The target is a thioredoxin domain-containing protein from a Candidatus Aminicenantes bacterium, possibly a single domain of it.

Target sequence: MDERKTLKTICFHCGATNRFPAEAVAKGKRILCGRCHNALPEPGAVLDLSPERVYILVKNGGVPILFEFYSNECPHCLRMKPILERLARRRAGEIMVARVNVDQYPELASGYGINSVPTFIIVNRGTEIDRFSGSKEEMEFSLWVASRT

Starting minibinder sequence: MIRKYEKKIRRQVKKLLKRIDRLLRRIEALGSPSTDYLHVEAKMFKEYLKQVKKNVKKYSEKEARYKIRIAKGAAKALTASFRKIAKAEAEN

Computed backbone of the complex, before any changes:
Amino acid sequence: MDERKTLKTICFHCGATNRFPAEAVAKGKRILCGRCHNALPEPGAVLDLSPERVYILVKNGGVPILFEFYSNECPHCLRMKPILERLARRRAGEIMVARVNVDQYPELASGYGINSVPTFIIVNRGTEIDRFSGSKEEMEFSLWVASRT
Amino acid sequence: MIRKYEKKIRRQVKKLLKRIDRLLRRIEALGSPSTDYLHVEAKMFKEYLKQVKKNVKKYSEKEARYKIRIAKGAAKALTASFRKIAKAEAEN
Repeated sequence: MDERKTLKTICFHCGATNRFPAEAVAKGKRILCGRCHNALPEPGAVLDLSPERVYILVKNGGVPILFEFYSNECPHCLRMKPILERLARRRAGEIMVARVNVDQYPELASGYGINSVPTFIIVNRGTEIDRFSGSKEEMEFSLWVASRT
Repeated sequence: MIRKYEKKIRRQVKKLLKRIDRLLRRIEALGSPSTDYLHVEAKMFKEYLKQVKKNVKKYSEKEARYKIRIAKGAAKALTASFRKIAKAEAEN
């Protein structure tokens, strides 16, 4: 990761957008939100979210967000997981990548009109830009995300 | 006999391949670590275009239009990202 690069993320506790140098992450420092002082999400991680955290990320709108709605017993979700993880690492500090377990949060899934898993949704500036259900090859998935973020 | 939309798709892919080759040259010339992810995505984009060209006869017209829509969006996004990074490097 380029140590001079500035990364962006959204605090899960207060919703503030935070900017910090990649150097701070590379040094293994715990990065705290400048507004509320809680720990920030790890850049490049695929984040499993509760409904409250989904709301916080969408409402903020300052960082493009890729959501996967998934279930525990989902072969296509398992196939897509390593693809999603590689994308998240590659786009660390550029986008946030999150997952929502539909078995755990069926009401949230229903509110987003999730009829099958996996379903991927891109939100940018608080607005849903595009979605699709099922799996894609890594090249097409990555380009779909790039074209929307 | 080659269908009309196949000829159109091949032409669009050829234009997009020229665009991505120019972008790759600009990325390599800048040589900034800040563009490493962009280099990876540009190479994936080039490979995607080659796959579309290779498989055009297998696509329905609807599938072909979708793949080109994705490719055009990616070309715009990658170019915009490069310009942003290049501007930031020039200011430092």

All structures and binding outcomes here come from computed models of the complex, and none was measured.

## Mutant 1: Y48R

Y48R was flagged as probably far looser than the working design, which at this point was the starting sequence. Tyr48, on the binder's second helix, had packed against Glu140 and Leu143 of the target. With arginine in its place, the complex could not be modelled with confidence, so there were no new contacts to read.

A nearby glutamate might seem to invite a positive charge, but the binder's Lys67 already paired with Glu140. The likelier need at position 48 was a flat, nonpolar surface against the leucine, which a flexible, charged side chain would supply poorly. Tyr48 stayed.

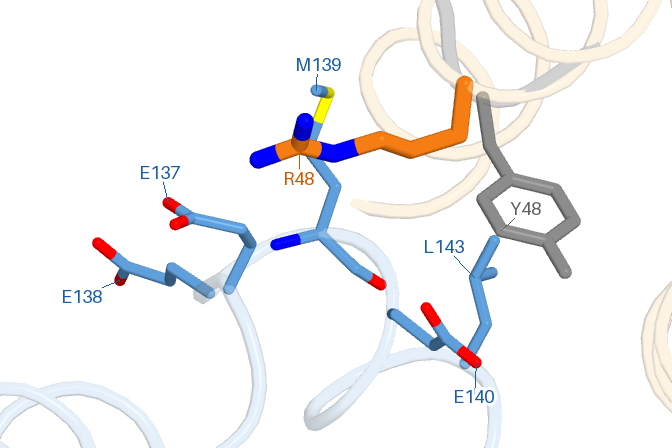
Y48R laid onto the earlier design's pose near target Met139, Glu140 and Leu143, with the old side chain in gray, the new one in orange and target residues in blue. These views use one predicted model apiece and draw its polar contacts as dashes; the discussion ignores those that don't recur across predictions.

## Mutant 2: Y48F

The Y48F mutant was expected to bind the target more tightly than the working design. Phenylalanine packed against the same target residues as tyrosine, Glu140 and Leu143, so the contacts alone did not explain the gain. The substitution removed only the hydroxyl, which had made no evident hydrogen bond to the target and may have been costly to shield from water. Together with the arginine result, this suggested a preference for a nonpolar ring. Y48F was carried forward.

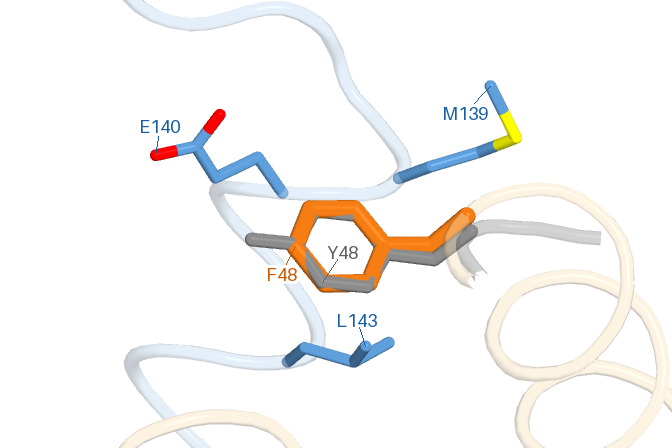
Y48F beside target Met139, Glu140 and Leu143.

## Mutant 3: A74R

In the A74R mutant, the binder's predicted hold on the target was much weaker. Ala74, on the binder's third helix, had rested against the target's Leu143, and the arginine version yielded no reliable binding geometry. An alanine that touches its partner usually marks a place where the two backbones come close. Arginine probably had too little room there, and would also have brought a charge against a hydrophobic side chain. The working design kept Ala74.

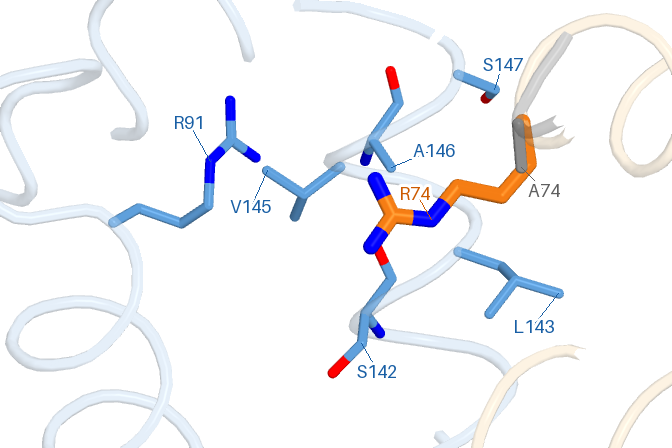
A74R laid onto the earlier design's pose, with target Arg91, Ser142, Leu143, Ala146 and Ser147.

## Mutant 4: A77V

A77V came out as probably far looser than the working design. Ala77, about a turn farther along the binder's third helix, had only grazed the target's Ala146. A slightly larger hydrophobic residue could in principle have closed that gap, but the models did not settle on a trustworthy complex. Valine branches right next to the backbone, which makes it awkward in a helix, and that shape may have fitted poorly against the end of the target's last helix. The substitution was dropped.

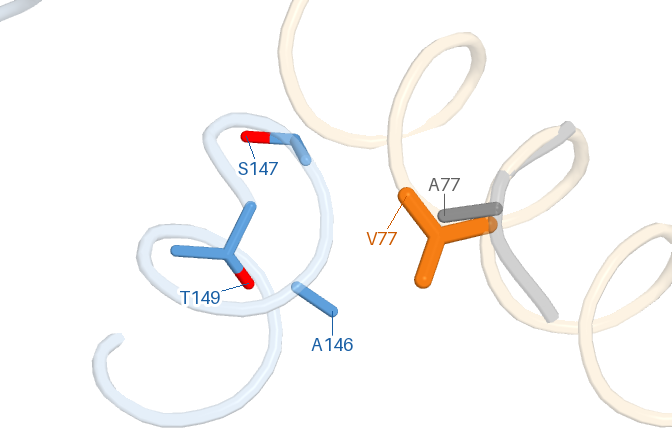
A77V laid onto the earlier design's pose near target Ala146, Ser147 and Thr149.

## Mutant 5: A77N

The A77N mutant was predicted to bind much more tightly than the working design. Where alanine had brushed the target's Ala146, the binder's Asn77 hydrogen-bonded to the backbone of Ala146 and Ser147.

These residues lie in the last turn of a target helix, where backbone carbonyls lack their usual partners within the helix. An asparagine amide can donate hydrogen bonds to such groups, which plausibly explained the gain. It also suggested that size alone had not been valine's problem, since valine is similar in bulk but differently shaped and has no side-chain donor. A77N joined Y48F in the working design.

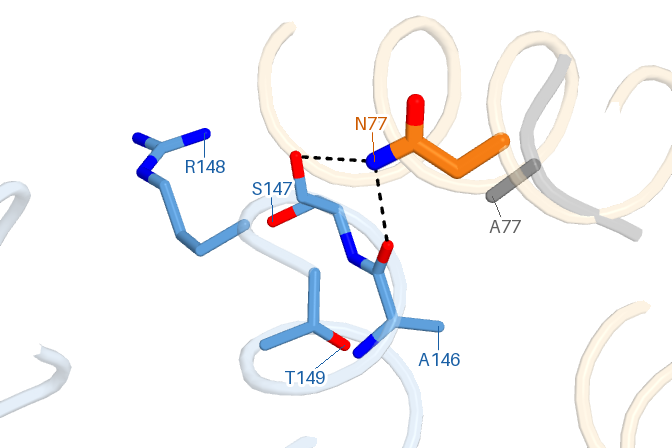
A77N with target Ala146, Ser147, Arg148 and Thr149.

## Mutant 6: F45L

With F45L, the binder's modelled hold on the target was stronger. Position 45, on the binder's second helix, packed against the target's Leu143 both before and after the substitution. The differences appeared nearby: the binder's Met44 picked up the target's Ser142, and its Ile70 regained packing on the target's Leu143 and Trp144, which had been present in the starting design.

Leucine is smaller than phenylalanine and still hydrophobic, so it may have let both binder helices settle more closely around Leu143. F45L was added to the working design.

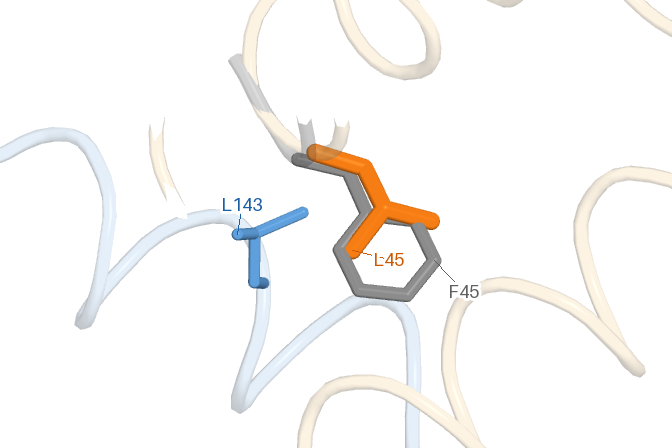
F45L next to target Leu143.

## Mutant 7: K87R

K87R was rated as probably indistinguishable from the working design. Neither lysine nor arginine at this position, late in the binder's third helix, made a lasting contact with the target. The substitution preserved the positive charge at a site outside the interface, so it had little to act on. Lys87 was retained.

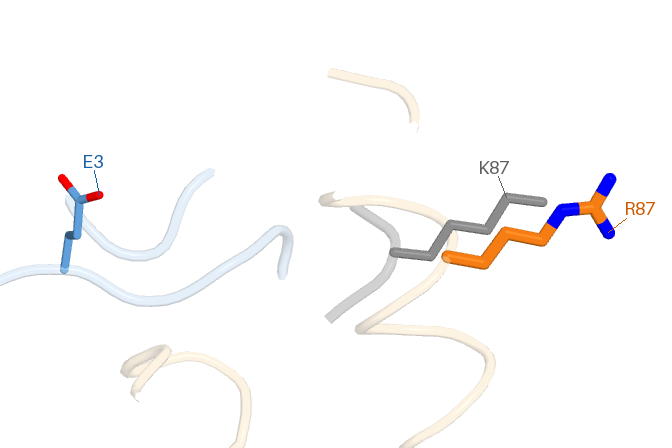
K87R shown with target Glu3.

## Mutant 8: Y37L

The Y37L mutant was expected to bind less tightly than the working design. Tyr37, near the start of the binder's second helix, had lain across the target's Arg90, Arg91 and Glu94. Leucine reached only Arg90, and new packing between the binder's Ile70 and the target's Glu140 did not make up the difference.

The substitution that had helped beside Leu143, aromatic to leucine, thus did not transfer to this charged patch. A flat ring with a polar edge can lie along arginine side chains while tolerating the charges around it, and leucine probably offered neither the shape nor the polarity. Tyr37 stayed.

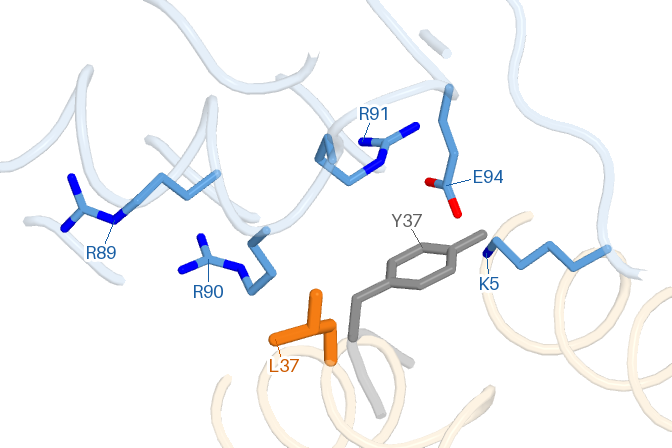
Y37L with target Arg90, Arg91 and Glu94.

## Mutant 9: Q51L

In the Q51L mutant, the predicted hold on the target was essentially unchanged. Gln51, on the binder's second helix, had only skimmed the target's Met139, and leucine did the same. Leucine and methionine can pack well together, but this position appeared to be too peripheral for the added hydrophobic surface to be buried. The substitution was not taken up.

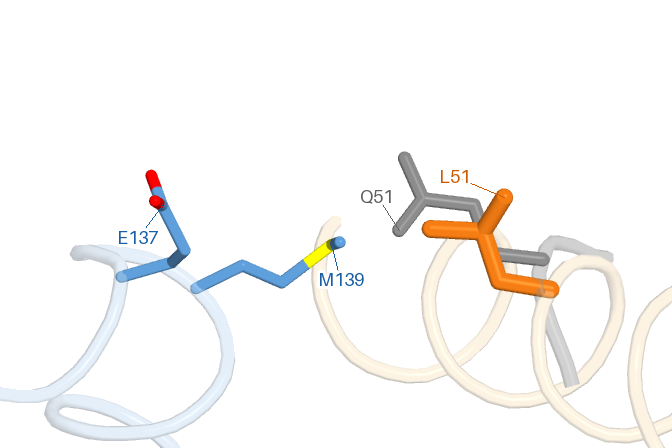
Q51L near target Glu137 and Met139.

## Mutant 10: V40D

V40D was flagged as probably no tighter or looser than the working design. Val40, on the binder's second helix, had packed against the target's Arg90. Aspartate made only glancing contact with that arginine and formed no salt bridge, and the binder's Ala74 lost its packing on the target's Leu143.

Placing an acid near a base was therefore not enough. Arg90 already had a partner in the binder's Glu41, and any extra attraction may simply have offset the lost packing. Val40 was kept.

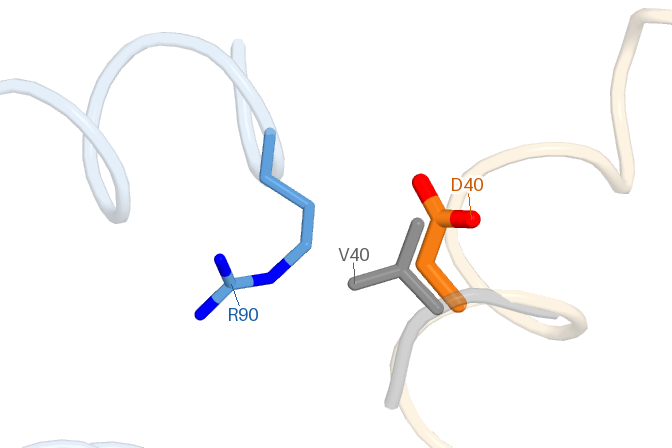
V40D beside target Arg90.

## Mutant 11: I70V

The I70V mutant was predicted to bind about as well as the working design. Ile70, on the binder's third helix, had packed against the target's Leu143 and Trp144. Valine, shorter by a carbon, kept the leucine contact and gave up the tryptophan. This suggested that reaching Trp144 contributed little as long as Leu143 remained covered. With no gain to carry forward, Ile70 remained.

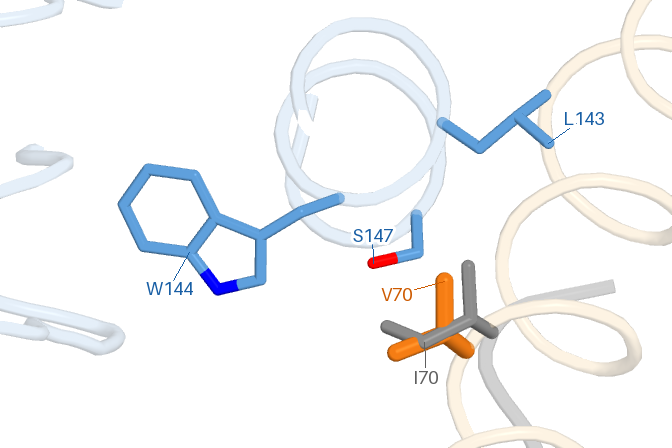
I70V with target Leu143, Trp144 and Ser147.

## Mutant 12: E41R

With E41R, the binder's computed hold on the target was far weaker. Glu41, on the binder's second helix, had both packed against the target's Arg90 and formed a salt bridge with it. No dependable model of the complex emerged after the charge was reversed. The substitution removed the acid and set a positive side chain near the target's Arg90 and Arg91, so lost attraction and added repulsion probably acted together. It was discarded.

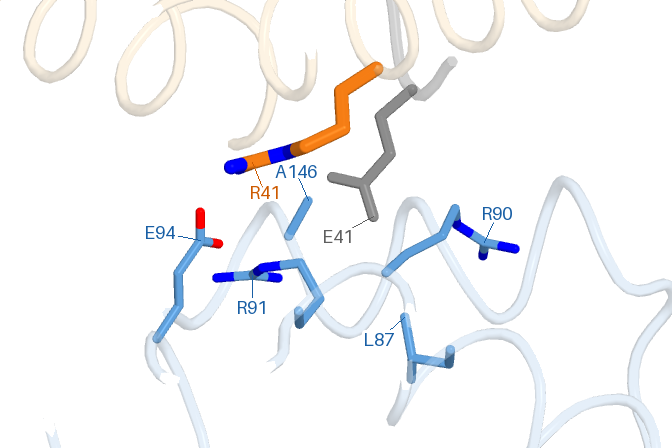
E41R laid onto the earlier design's pose, with target Leu87, Arg90, Arg91 and Glu94.

## Mutant 13: M44N

M44N was judged probably looser than the working design. Met44, on the binder's second helix, had packed against the target's Met139 and Ser142, whereas asparagine lay against Met139 and Leu143. The surroundings shifted too. The binder's Glu41 gained a hydrogen bond to the target's Ser142 but stopped packing on Arg90. The binder's Phe48 picked up the target's Met139, and its Ala74 moved from Leu143 to Ala146.

The likely cost was a short, polar amide between hydrophobic side chains. Unlike Asn77, Asn44 found no hydrogen bond to the target to repay its burial. Met44 stayed.

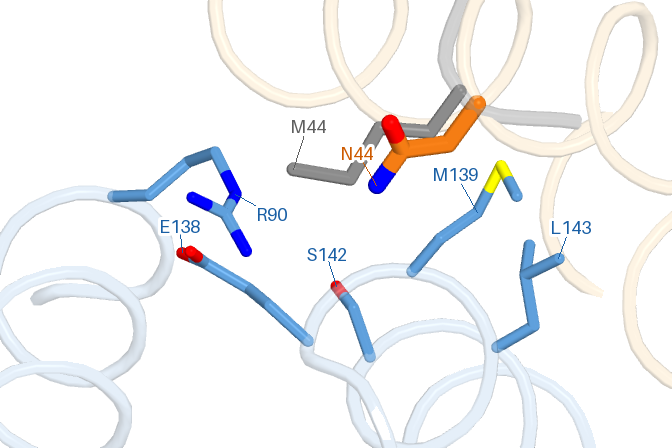
M44N among target Glu138, Met139, Ser142 and Leu143.

## Mutant 14: E41Y

The E41Y mutant was expected to bind less tightly than the working design. Tyrosine replaced the salt bridge to the target's Arg90 with a hydrogen bond, and packed broadly against Arg90, Arg91, Ser142 and Ala146. The binder's Met44, Phe48 and Ile70 gained contacts with the target's Leu143, Met139 and Glu140, respectively. However, the binder's Tyr37 lost its packing on both arginines, and its Ala74 came away from Leu143.

The broader contact apparently did not repay the loss of the charge pair and the displacement of Tyr37. Both substitutions at position 41 pointed to a need for the negative charge, with a neutral residue less damaging than a positive one. Glu41 was retained.

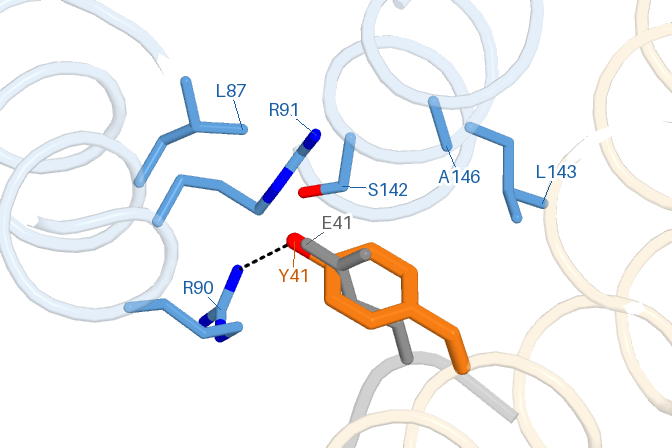
E41Y with target Arg90, Arg91, Ser142 and Ala146.

## Mutant 15: Y37H

In the Y37H mutant, the modelled hold on the target was about the same as the working design's. Histidine kept tyrosine's packing on the target's Arg90 and Glu94, lost Arg91, and added a hydrogen bond to Glu94. In the preceding binder loop, Ser32 gained a hydrogen bond to the target's Arg4, and Ser34 bonded to the target's Asp2. Meanwhile, the binder's Met44 and Ala74 lost their packing on the target's Ser142 and Leu143, respectively.

These gains and losses seemed to cancel. That histidine was tolerated where leucine was not supported the idea that this site prefers a polar aromatic ring. The working design kept Tyr37.

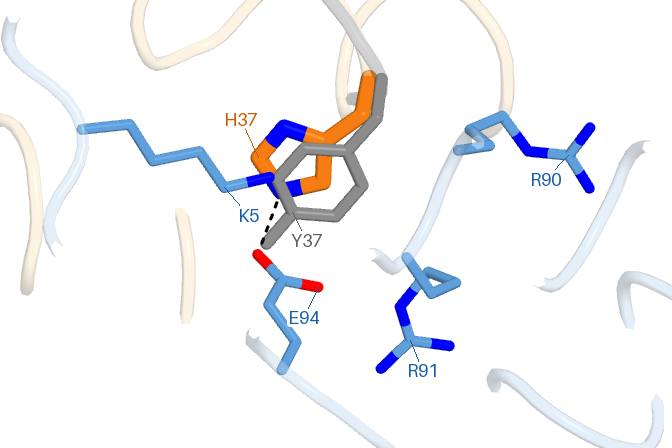
Y37H with target Lys5, Arg90, Arg91 and Glu94.

## The final design

The best design overall was mutant 6, carrying F45L, Y48F and A77N. Its interface was modelled with confidence, and it was predicted to bind far more tightly than the starting design.

Final sequence: MIRKYEKKIRRQVKKLLKRIDRLLRRIEALGSPSTDYLHVEAKMLKEFLKQVKKNVKKYSEKEARYKIRIAKGAAKNLTASFRKIAKAEAEN

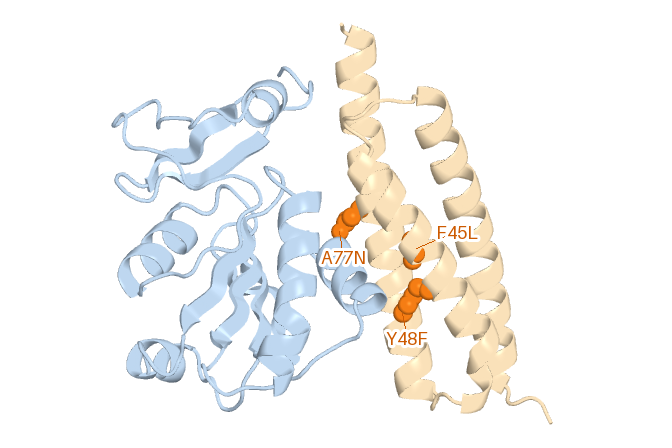
The whole final complex, with the target in pale blue, the binder in pale orange and the side chains changed by F45L, Y48F and A77N as orange spheres.

## What this target wants from a binder

The predictions favored a close, nonpolar fit around the target's Leu143 and neighboring Met139. On the binder, that meant leucine at 45, phenylalanine at 48, methionine at 44, isoleucine or valine at 70, and a small residue at 74. Arginine at 48 or 74 and asparagine at 44 were the substitutions to avoid in this patch.

Around that center, the models favored specific polar partners. Binder Asn77 gave the largest predicted gain, bonding to the target backbone at Ala146 and Ser147, where valine was strongly disfavored. The target's Arg90 was best served by binder Glu41, and the patch it forms with Arg91 and Glu94 by tyrosine or histidine at binder position 37. Losing that acid or that ring weakened predicted binding.

In the final model, the binder's Lys67 also paired with the target's Glu140, and its Tyr66 hydrogen-bonded to the target's Lys136, although neither was tested by substitution. The single substitutions tried at binder positions 40, 51 and 87 made little predicted difference, so these looked like the safer places to vary.